Editing a nanobody against a putative pre-16S rRNA nuclease

The target was a putative bacterial pre-16S rRNA nuclease, or possibly one domain of it.

Target sequence: MRILGIDHGDKRVGLALSDPLGITAQPLATISAVEAMAKIKDVIIQYPEIALIVVGLPKNLRGEIGPQGEKVQQFMAELKTITDLKIISWDERFSTKAMERELIEAGLSREKRKSVIDKLAAAAILQNYLDSQRHAPKN

Starting nanobody, numbered sequentially along its chain: DVQLQASGGGSVQAGGSLRLSCVASQNVFTGLLAGWYRQVPGSQRERVALILLGLPLYAGSVEGRFTISRDNAKNSIYLQMNNLKPEDSAVYYCRAVAGGEYWGQGTQVTVSS

Backbone model:
């Protein structure tokens, strides 16, 4: 089965897709927020083996849902009207901050970091979810 | 437990080459991040080369001289290090982030002038 990852933003929505075994995530597309529901419906039709949708959920430092998280919850509610697939949210803070930190350390300019993050955010969210299902840390 | 074993370090003269290997006991190099870091005693550990969601990224000081690669069938990542300089002397550590964070114990690289 495949898993669809979504990074919702005010102007653009990032999409990522897992391999059929659910091990790795790859970027699929960046679409306008206005067209998001129509385009996501097309993706689900194109990839009928998608069994789960994972949506990145922004939270504040205390783990609480703020205004941006509320927009994501509204997006998820709208998404439920176009598909019967299971839809879950996933905390995006670790993957996004981890990615930006590594890009800074690699010496990328702010402009290049923004471009990479915009392209890869959905894949980073989805990959973090996939990794958590396979490689739980042991203490 | 996931264990990462780094190897391939050694002593080499400036201008020389070394190839580092890191083998994992489980397939953790398919995750969010895999890469190489280095540390000189008394300094902070610095990032050398990473694979971030398939995107290779290099520290400016090694770009063009070092190449990171991954072989998922062998649960391994590699660092090909060419045109080595004395300032590349350090302990090199491999890292994986895949549900958790995993580090190798390091391999010493010593470059003499």
């Amino acid at each position: 089965m495949r898993i669809l990852g979504i990074d919702h933003g005010d102007k653009r929505v990032g999409l990522a897709l897992s391999d059929p075994l659910g091990i790795t995530a790859q970027p699929l597309a960046t679409i306008s927020a206005v067209e998001a529901m129509a385009k996501i419906k097309d993706v689900i039709i194109q990839y009928p083996e998608i069994a789960l949708i994972v949506v990145g959920l922004p939270k504040n430092l205390r783990g609480e849902i703020g205004p941006q998280g509320e927009k994501v919850q509204q997006f998820m509610a709208e998404l439920k009207t176009i598909t019967d697939l299971k839809i879950i949210s996933w905390d995006e803070r670790f993957s996004t901050k981890a990615m930006e930190r590594e890009l800074i350390e690699a010496g990328l300019s702010r402009e290049k970091r923004k471009s990479v993050i915009d392209k890869l955010a959905a894949a980073a969210i989805l990959q973090n979810y996939l990794d958590s299902q396979r490689h739980a840390p042991k203490n | 437990d996931v264990q990462l074993q780094a190897s391939g370090g050694g002593s080499v003269q400036a201008g020389g080459s070394l190839r580092l290997s890191c083998v994992a006991s489980q397939n953790v190099f398919t995750g969010l991040l895999a890469g190489w870091y280095r540390q000189v005693p008394g300094s902070q550990r610095e990032r050398v080369a990473l694979i971030l969601l398939g995107l290779p990224l290099y520290a400016g000081s090694v770009e063009g001289r070092f190449t990171i690669s991954r072989d998922n069938a062998k649960n391994s990542i590699y660092l090909q290090m060419n045109n080595l300089k004395p300032e590349d002397s350090a302990v090199y550590y491999c890292r994986a982030v895949a549900g958790g964070e995993y580090w190798g114990q390091g391999t010493q690289v010593t470059v003499s002038s």

Every structure and outcome here was computed, and none was confirmed by experiment.

The first trial changed the nanobody's glycine 31 to methionine, in CDR1, and leucine 52 to aspartate, in CDR2. It ranked far worse, with no reliable pose. Gly31 had only grazed the target's Gln127 and Asp131, while Leu52 had rested on its Met99 and Leu103. A charge probably suited that greasy patch poorly, though the methionine may also have contributed.

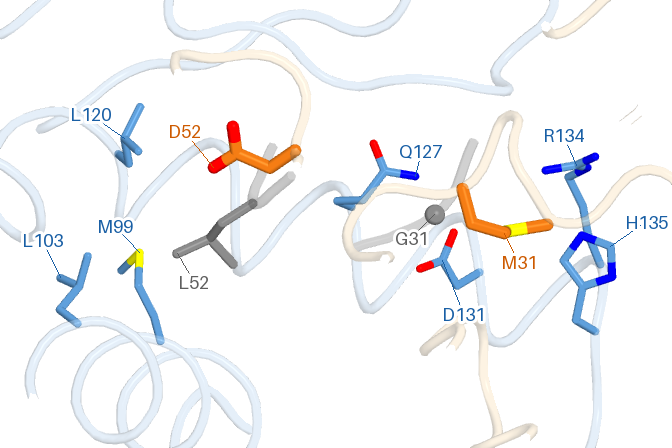
Leucine 52 to aspartate and glycine 31 to methionine, laid onto the earlier pose near target Met99, Leu103 and Asp131, with old side chains gray, new ones orange and target residues blue. In every panel, a dashed line is a polar contact in that particular model; the text goes by what most predictions agree on, which may be fewer bonds.

The second trial changed leucine 52 to phenylalanine and, in CDR3, alanine 98 to asparagine. This variant came out behind in the prediction. The ring still met the target's Met99 and Leu103, and Asn98 stayed peripheral, but the binder's Leu32 and Leu50 lost their packing on Ala124 and Glu102. Perhaps the bulkier ring disturbed the fit.

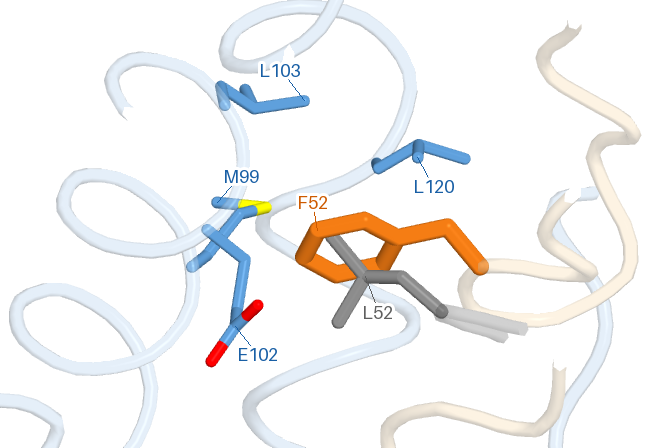
Leucine 52 to phenylalanine, beside target Met99 and Leu103.

Next came leucine 53 to asparagine, in CDR2, with tyrosine 102 to alanine, in CDR3. The result was expected to be a far weaker binder and could not be placed with confidence. Leu53 had lain against the target's Ala123, Ala124 and Gln127, whereas Tyr102 had merely brushed His135. Putting a polar amide against those alanines seemed the likelier problem.

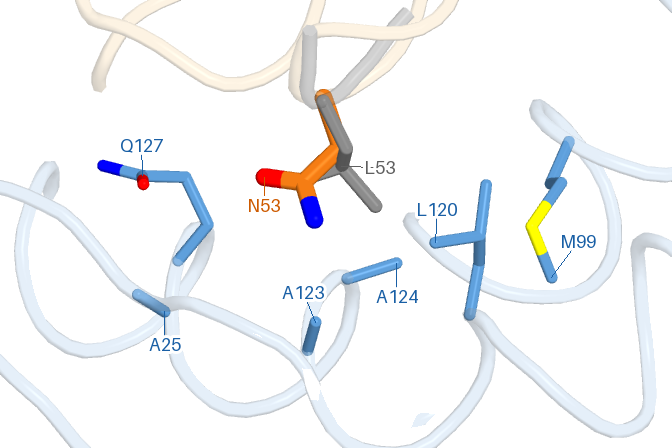
Leucine 53 to asparagine, near target Ala123, Ala124 and Gln127.

The fourth trial combined asparagine 27 to isoleucine and leucine 33 to isoleucine, both in CDR1, with tyrosine 102 to phenylalanine. It ranked better and became the working design. Ile27 kept the backbone hydrogen bond to the target's His135 and added packing on Ile23, a natural partner for a nonpolar side chain. Ile33 still lay against the target's Glu102, and the binder's Phe102 had no lasting contact. The added packing may have helped, but the three edits shared the credit.

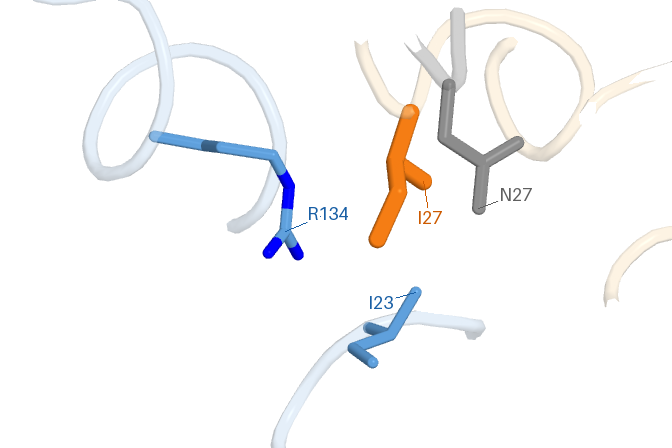
Asparagine 27 to isoleucine, with target Ile23 and Arg134.

On that base, glycine 31 to serine, leucine 32 to isoleucine and valine 97 to asparagine were tried together. They came out far behind in the prediction. The pose shifted: residue 32 traded the target's Ala124 for Gln127, and Ser31 held no steady contact. In CDR3, Asn97 gave up the packing that valine had made on the target's Phe94. Losing these nonpolar contacts plausibly unseated the loops.

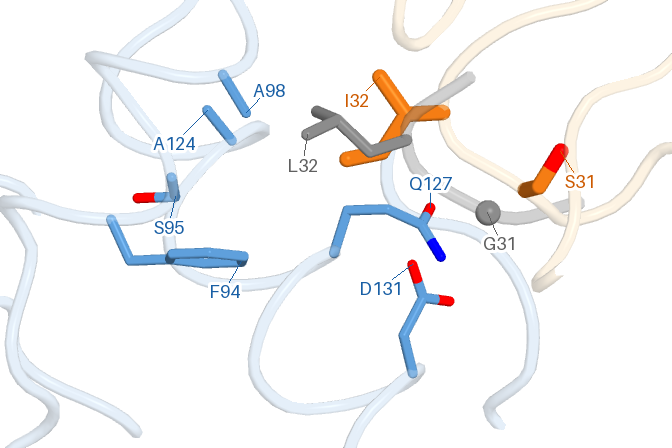
Leucine 32 to isoleucine and glycine 31 to serine, near target Ala124, Gln127 and Asp131.

The sixth trial took leucine 32 to asparagine and, in CDR2, leucine 55 to aspartate. It ranked far worse, and no convincing complex emerged. The two leucines had covered the target's Ala124 and Val116, respectively. Neither offers a side-chain hydrogen bond, so polar replacements would presumably shed water for little return.

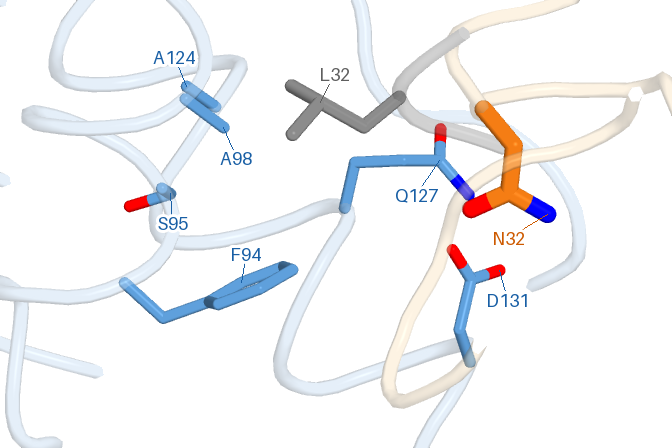
Leucine 32 to asparagine, laid onto the earlier pose near target Phe94 and Ala124.

Leucine 52 to isoleucine was then paired with alanine 98 to arginine, giving what was expected to be a far weaker binder. Ile52 kept the target's Met99 and Leu103. Arg98 added a salt bridge to the target's Asp131, where alanine had simply packed, but also came close to the positive Arg134. Elsewhere, the binder lost its hydrogen bond to His135 and its Leu50 and Leu57 contacts. Charge repulsion or isoleucine's different branching may have outweighed the salt bridge.

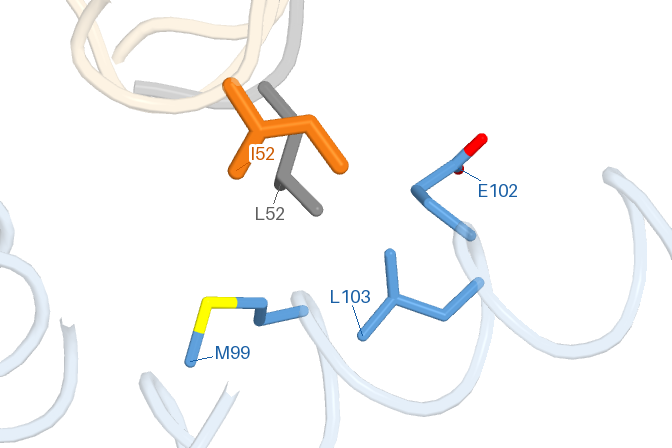
Leucine 52 to isoleucine, beside target Met99 and Leu103.

The eighth trial changed threonine 30 to proline, in CDR1, and proline 56 to isoleucine, in CDR2. It came out ahead in the prediction and replaced the working design. Thr30 had touched the target's Ile23 and Thr24 and made a backbone hydrogen bond to Gln127, while Pro30 only skimmed Asp131. Its neighbours gained, however: Val28 reached the target's Arg134, the Gly31 backbone bonded to Asp131, and Leu32 met Phe94. Proline restricts the backbone and may have favored a better loop shape. Residue 56 stayed clear of the target, but an indirect effect remained possible.

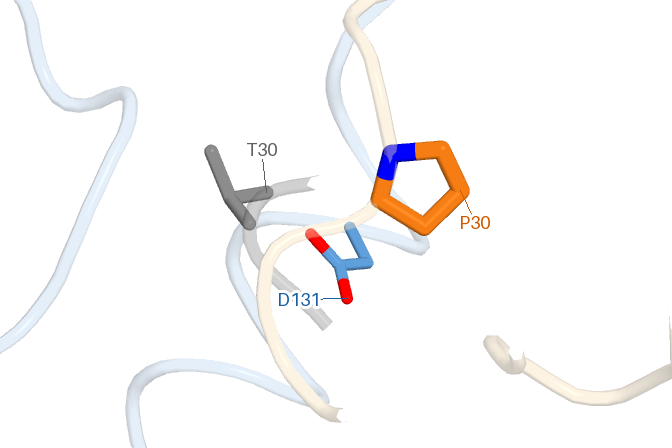
Threonine 30 to proline near target Asp131, with the old binder laid onto the new pose.

Glycine 31 to serine and leucine 32 to isoleucine then returned on this new background. The pair ranked worse. Both positions lost their backbone hydrogen bonds to the target's Asp131, and residue 32 left Phe94 and Ala124 for the more polar Gln127 and Asn128. Serine allows fewer backbone shapes than glycine, and isoleucine branches close to the main chain, so either could have strained the loop.

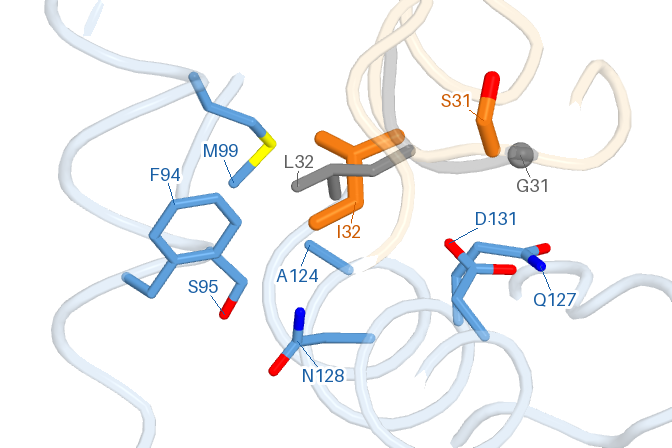
Leucine 32 to isoleucine and glycine 31 to serine, near target Phe94, Asn128 and Asp131.

The tenth trial changed leucine 32 to phenylalanine and, in CDR2, leucine 50 to glycine. Expected to be a stronger binder, it became the working design. Phe32 kept leucine's contacts with the target's Phe94, Ser95, Ala124 and Asp131, and extended to Ala98, Met99 and Asn128. The ring appeared to fill this space between helices more completely. Gly50 gave up only a faint touch on the target's Glu102, while framework residues Tyr37 and Arg47 gained contacts with Glu105. Removing the leucine may have made room, so either edit could have mattered.

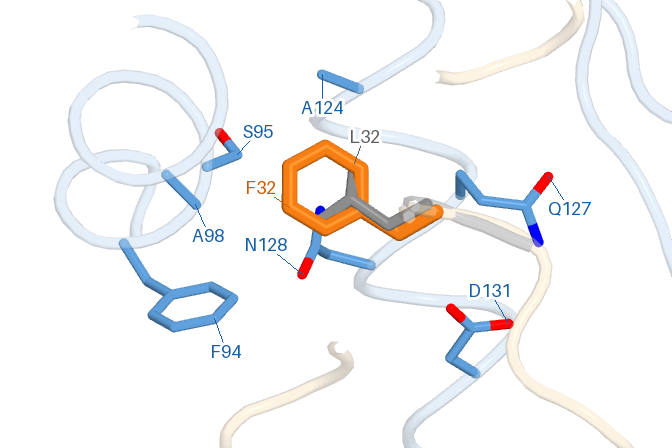
Leucine 32 to phenylalanine, among target Phe94, Ser95, Ala98, Ala124 and Asn128.

Glycine 31 to serine next accompanied arginine 95 to serine, in CDR3. This combination came out far behind in the prediction. Residue 31 again lost its backbone bond to the target's Asp131, and the salt bridge from Arg95 to the target's Glu102 disappeared. A short, neutral serine could not replace arginine's reach or charge, which probably added to the cost.

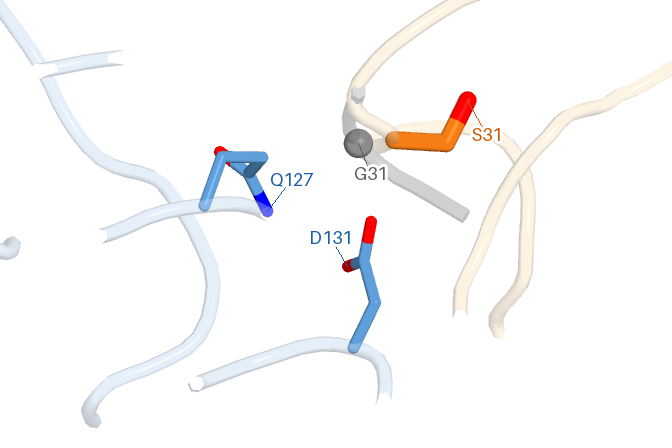
Glycine 31 to serine, near target Gln127 and Asp131.

The twelfth trial made three CDR1 edits: isoleucine 27 to tyrosine, glycine 31 to leucine and phenylalanine 32 to leucine. It ranked far worse, without a dependable pose. Ile27 had by then been marginal, but Gly31 and Phe32 had both bonded to the target's Asp131, and the ring had packed widely. Leucine had served at position 32 before, so its return alone seemed unlikely to explain so large a drop.

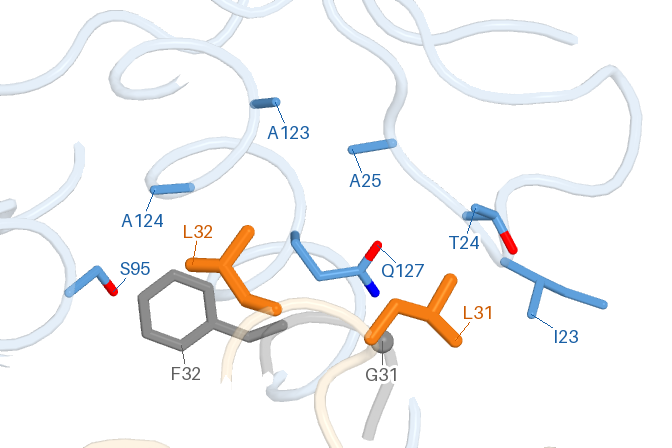
Phenylalanine 32 to leucine and glycine 31 to leucine, near target Ile23, Ser95, Ala124 and Gln127.

Then came leucine 53 to phenylalanine with valine 97 to tyrosine. The variant was expected to be a far weaker binder. Phe53 touched the same target residues as leucine had: Leu120, Ala123, Ala124 and Gln127. Tyr97, though, moved from the target's Phe94 to its Ala98, while the binder's Phe32 lost Phe94 and Gly31 lost Asp131. The extra bulk may have pushed CDR1 out of place.

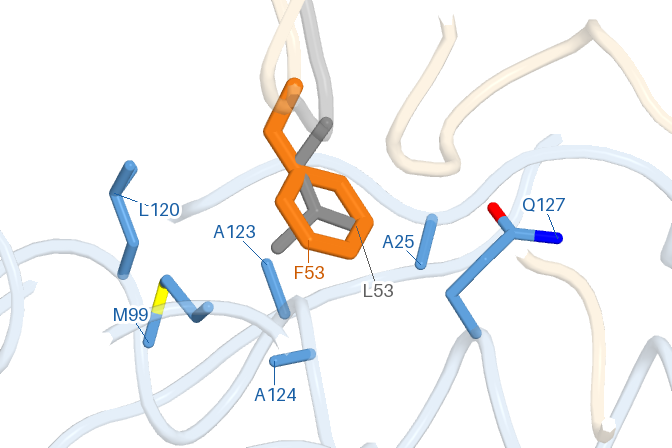
Leucine 53 to phenylalanine, beside target Leu120, Ala123, Ala124 and Gln127.

The fourteenth trial changed both leucine 52 to phenylalanine and leucine 53 to phenylalanine. It ranked far worse. Phe52 added the target's Glu102 to its contacts, but Phe53 lost Leu120. The binder's Gly31 and Phe32 again let go of Asp131 and Phe94, this time with Val97 unchanged, suggesting that larger CDR2 side chains could disturb CDR1 by themselves.

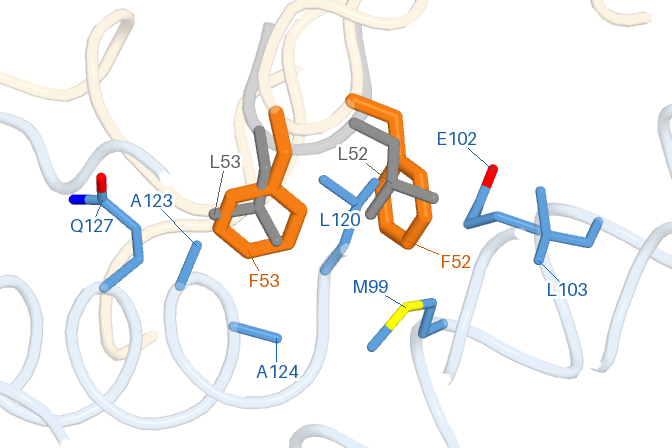
Leucine 52 and leucine 53 each to phenylalanine, near target Met99, Leu103, Leu120 and Ala124.

Glycine 31 to aspartate was tried with leucine 53 to valine, and the design came out far behind in the prediction. Asp31 kept the backbone bond and formed a salt bridge with the target's Arg134, but brought its negative charge close to Asp131. The shorter Val53 no longer reached the target's Leu120, and Phe32 slipped off Met99. Repulsion and thinner packing were both plausible causes.

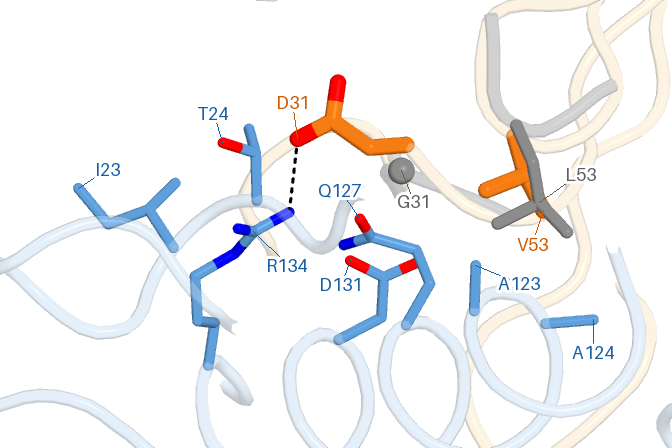
Leucine 53 to valine and glycine 31 to aspartate, near target Ala124, Asp131 and Arg134.

The sixteenth trial combined isoleucine 27 to methionine, glycine 31 to leucine and, in CDR3, glycine 99 to threonine. It ranked worse. All three gained packing on the target: Met27 on His135, Thr99 on Ser132, and Leu31, which kept its backbone bond, on Ile23, Thr24 and Gln127. However, Phe32 lost the target's Phe94 and Met99, and the binder's Arg95 neared the like-charged target Arg101. Gains around the edge apparently did not repay those changes.

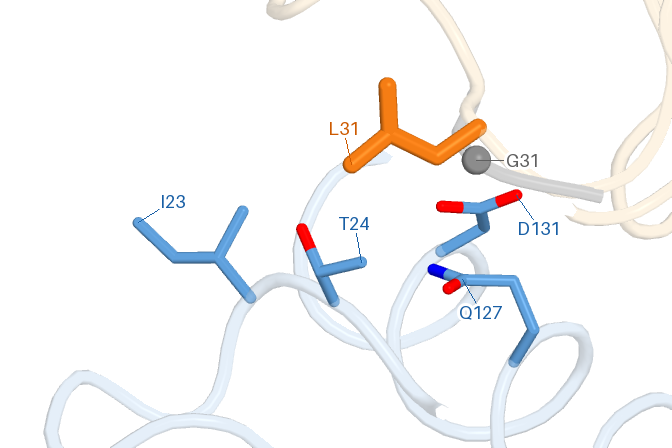
Glycine 31 to leucine, near target Ile23, Thr24, Gln127 and Asp131.

The best design overall was therefore the one from the tenth trial, which also carried the edits from the fourth and eighth. It ranked far better than the starting nanobody, and its interface was predicted with confidence.

Final sequence: DVQLQASGGGSVQAGGSLRLSCVASQIVFPGFIAGWYRQVPGSQRERVAGILLGLILYAGSVEGRFTISRDNAKNSIYLQMNNLKPEDSAVYYCRAVAGGEFWGQGTQVTVSS

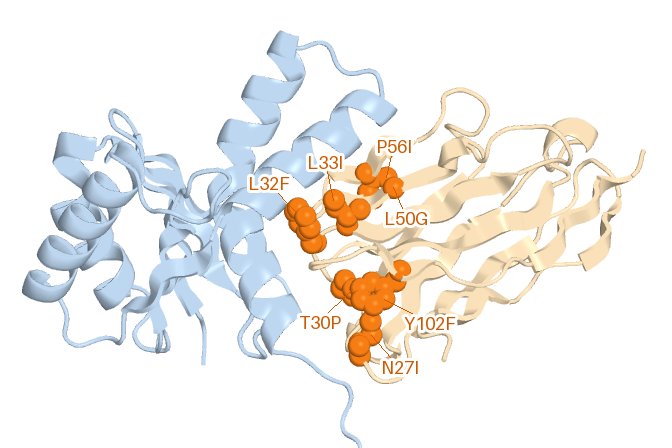
The final complex, with the target pale blue, the binder pale orange and side chains that differ from the start as orange spheres.

For this target, the predictions favored a closely fitted nonpolar core, although every trial combined edits and so isolated none. They favored phenylalanine at binder position 32, reaching the target's Phe94, Met99 and Ala124, with a compact valine at 97 also on Phe94. In CDR2 they favored leucine at 52, on Met99 and Leu103, and at 53, on the helix from Leu120 to Gln127. Around that core, the best design used the backbones of Gly31 and Phe32 to bond to Asp131, with proline just before them, and met the target's Glu102 with Arg95 and its Glu105 with Tyr37 and Arg47.

The predictions counselled against polar replacements for the nonpolar core, against larger or differently branched side chains at 52 and 53, and against any of the side chains tried at 31. They also disfavored designs that added a charge near the target's Asp131 and Arg134, where a salt bridge to one came with a like charge close to the other.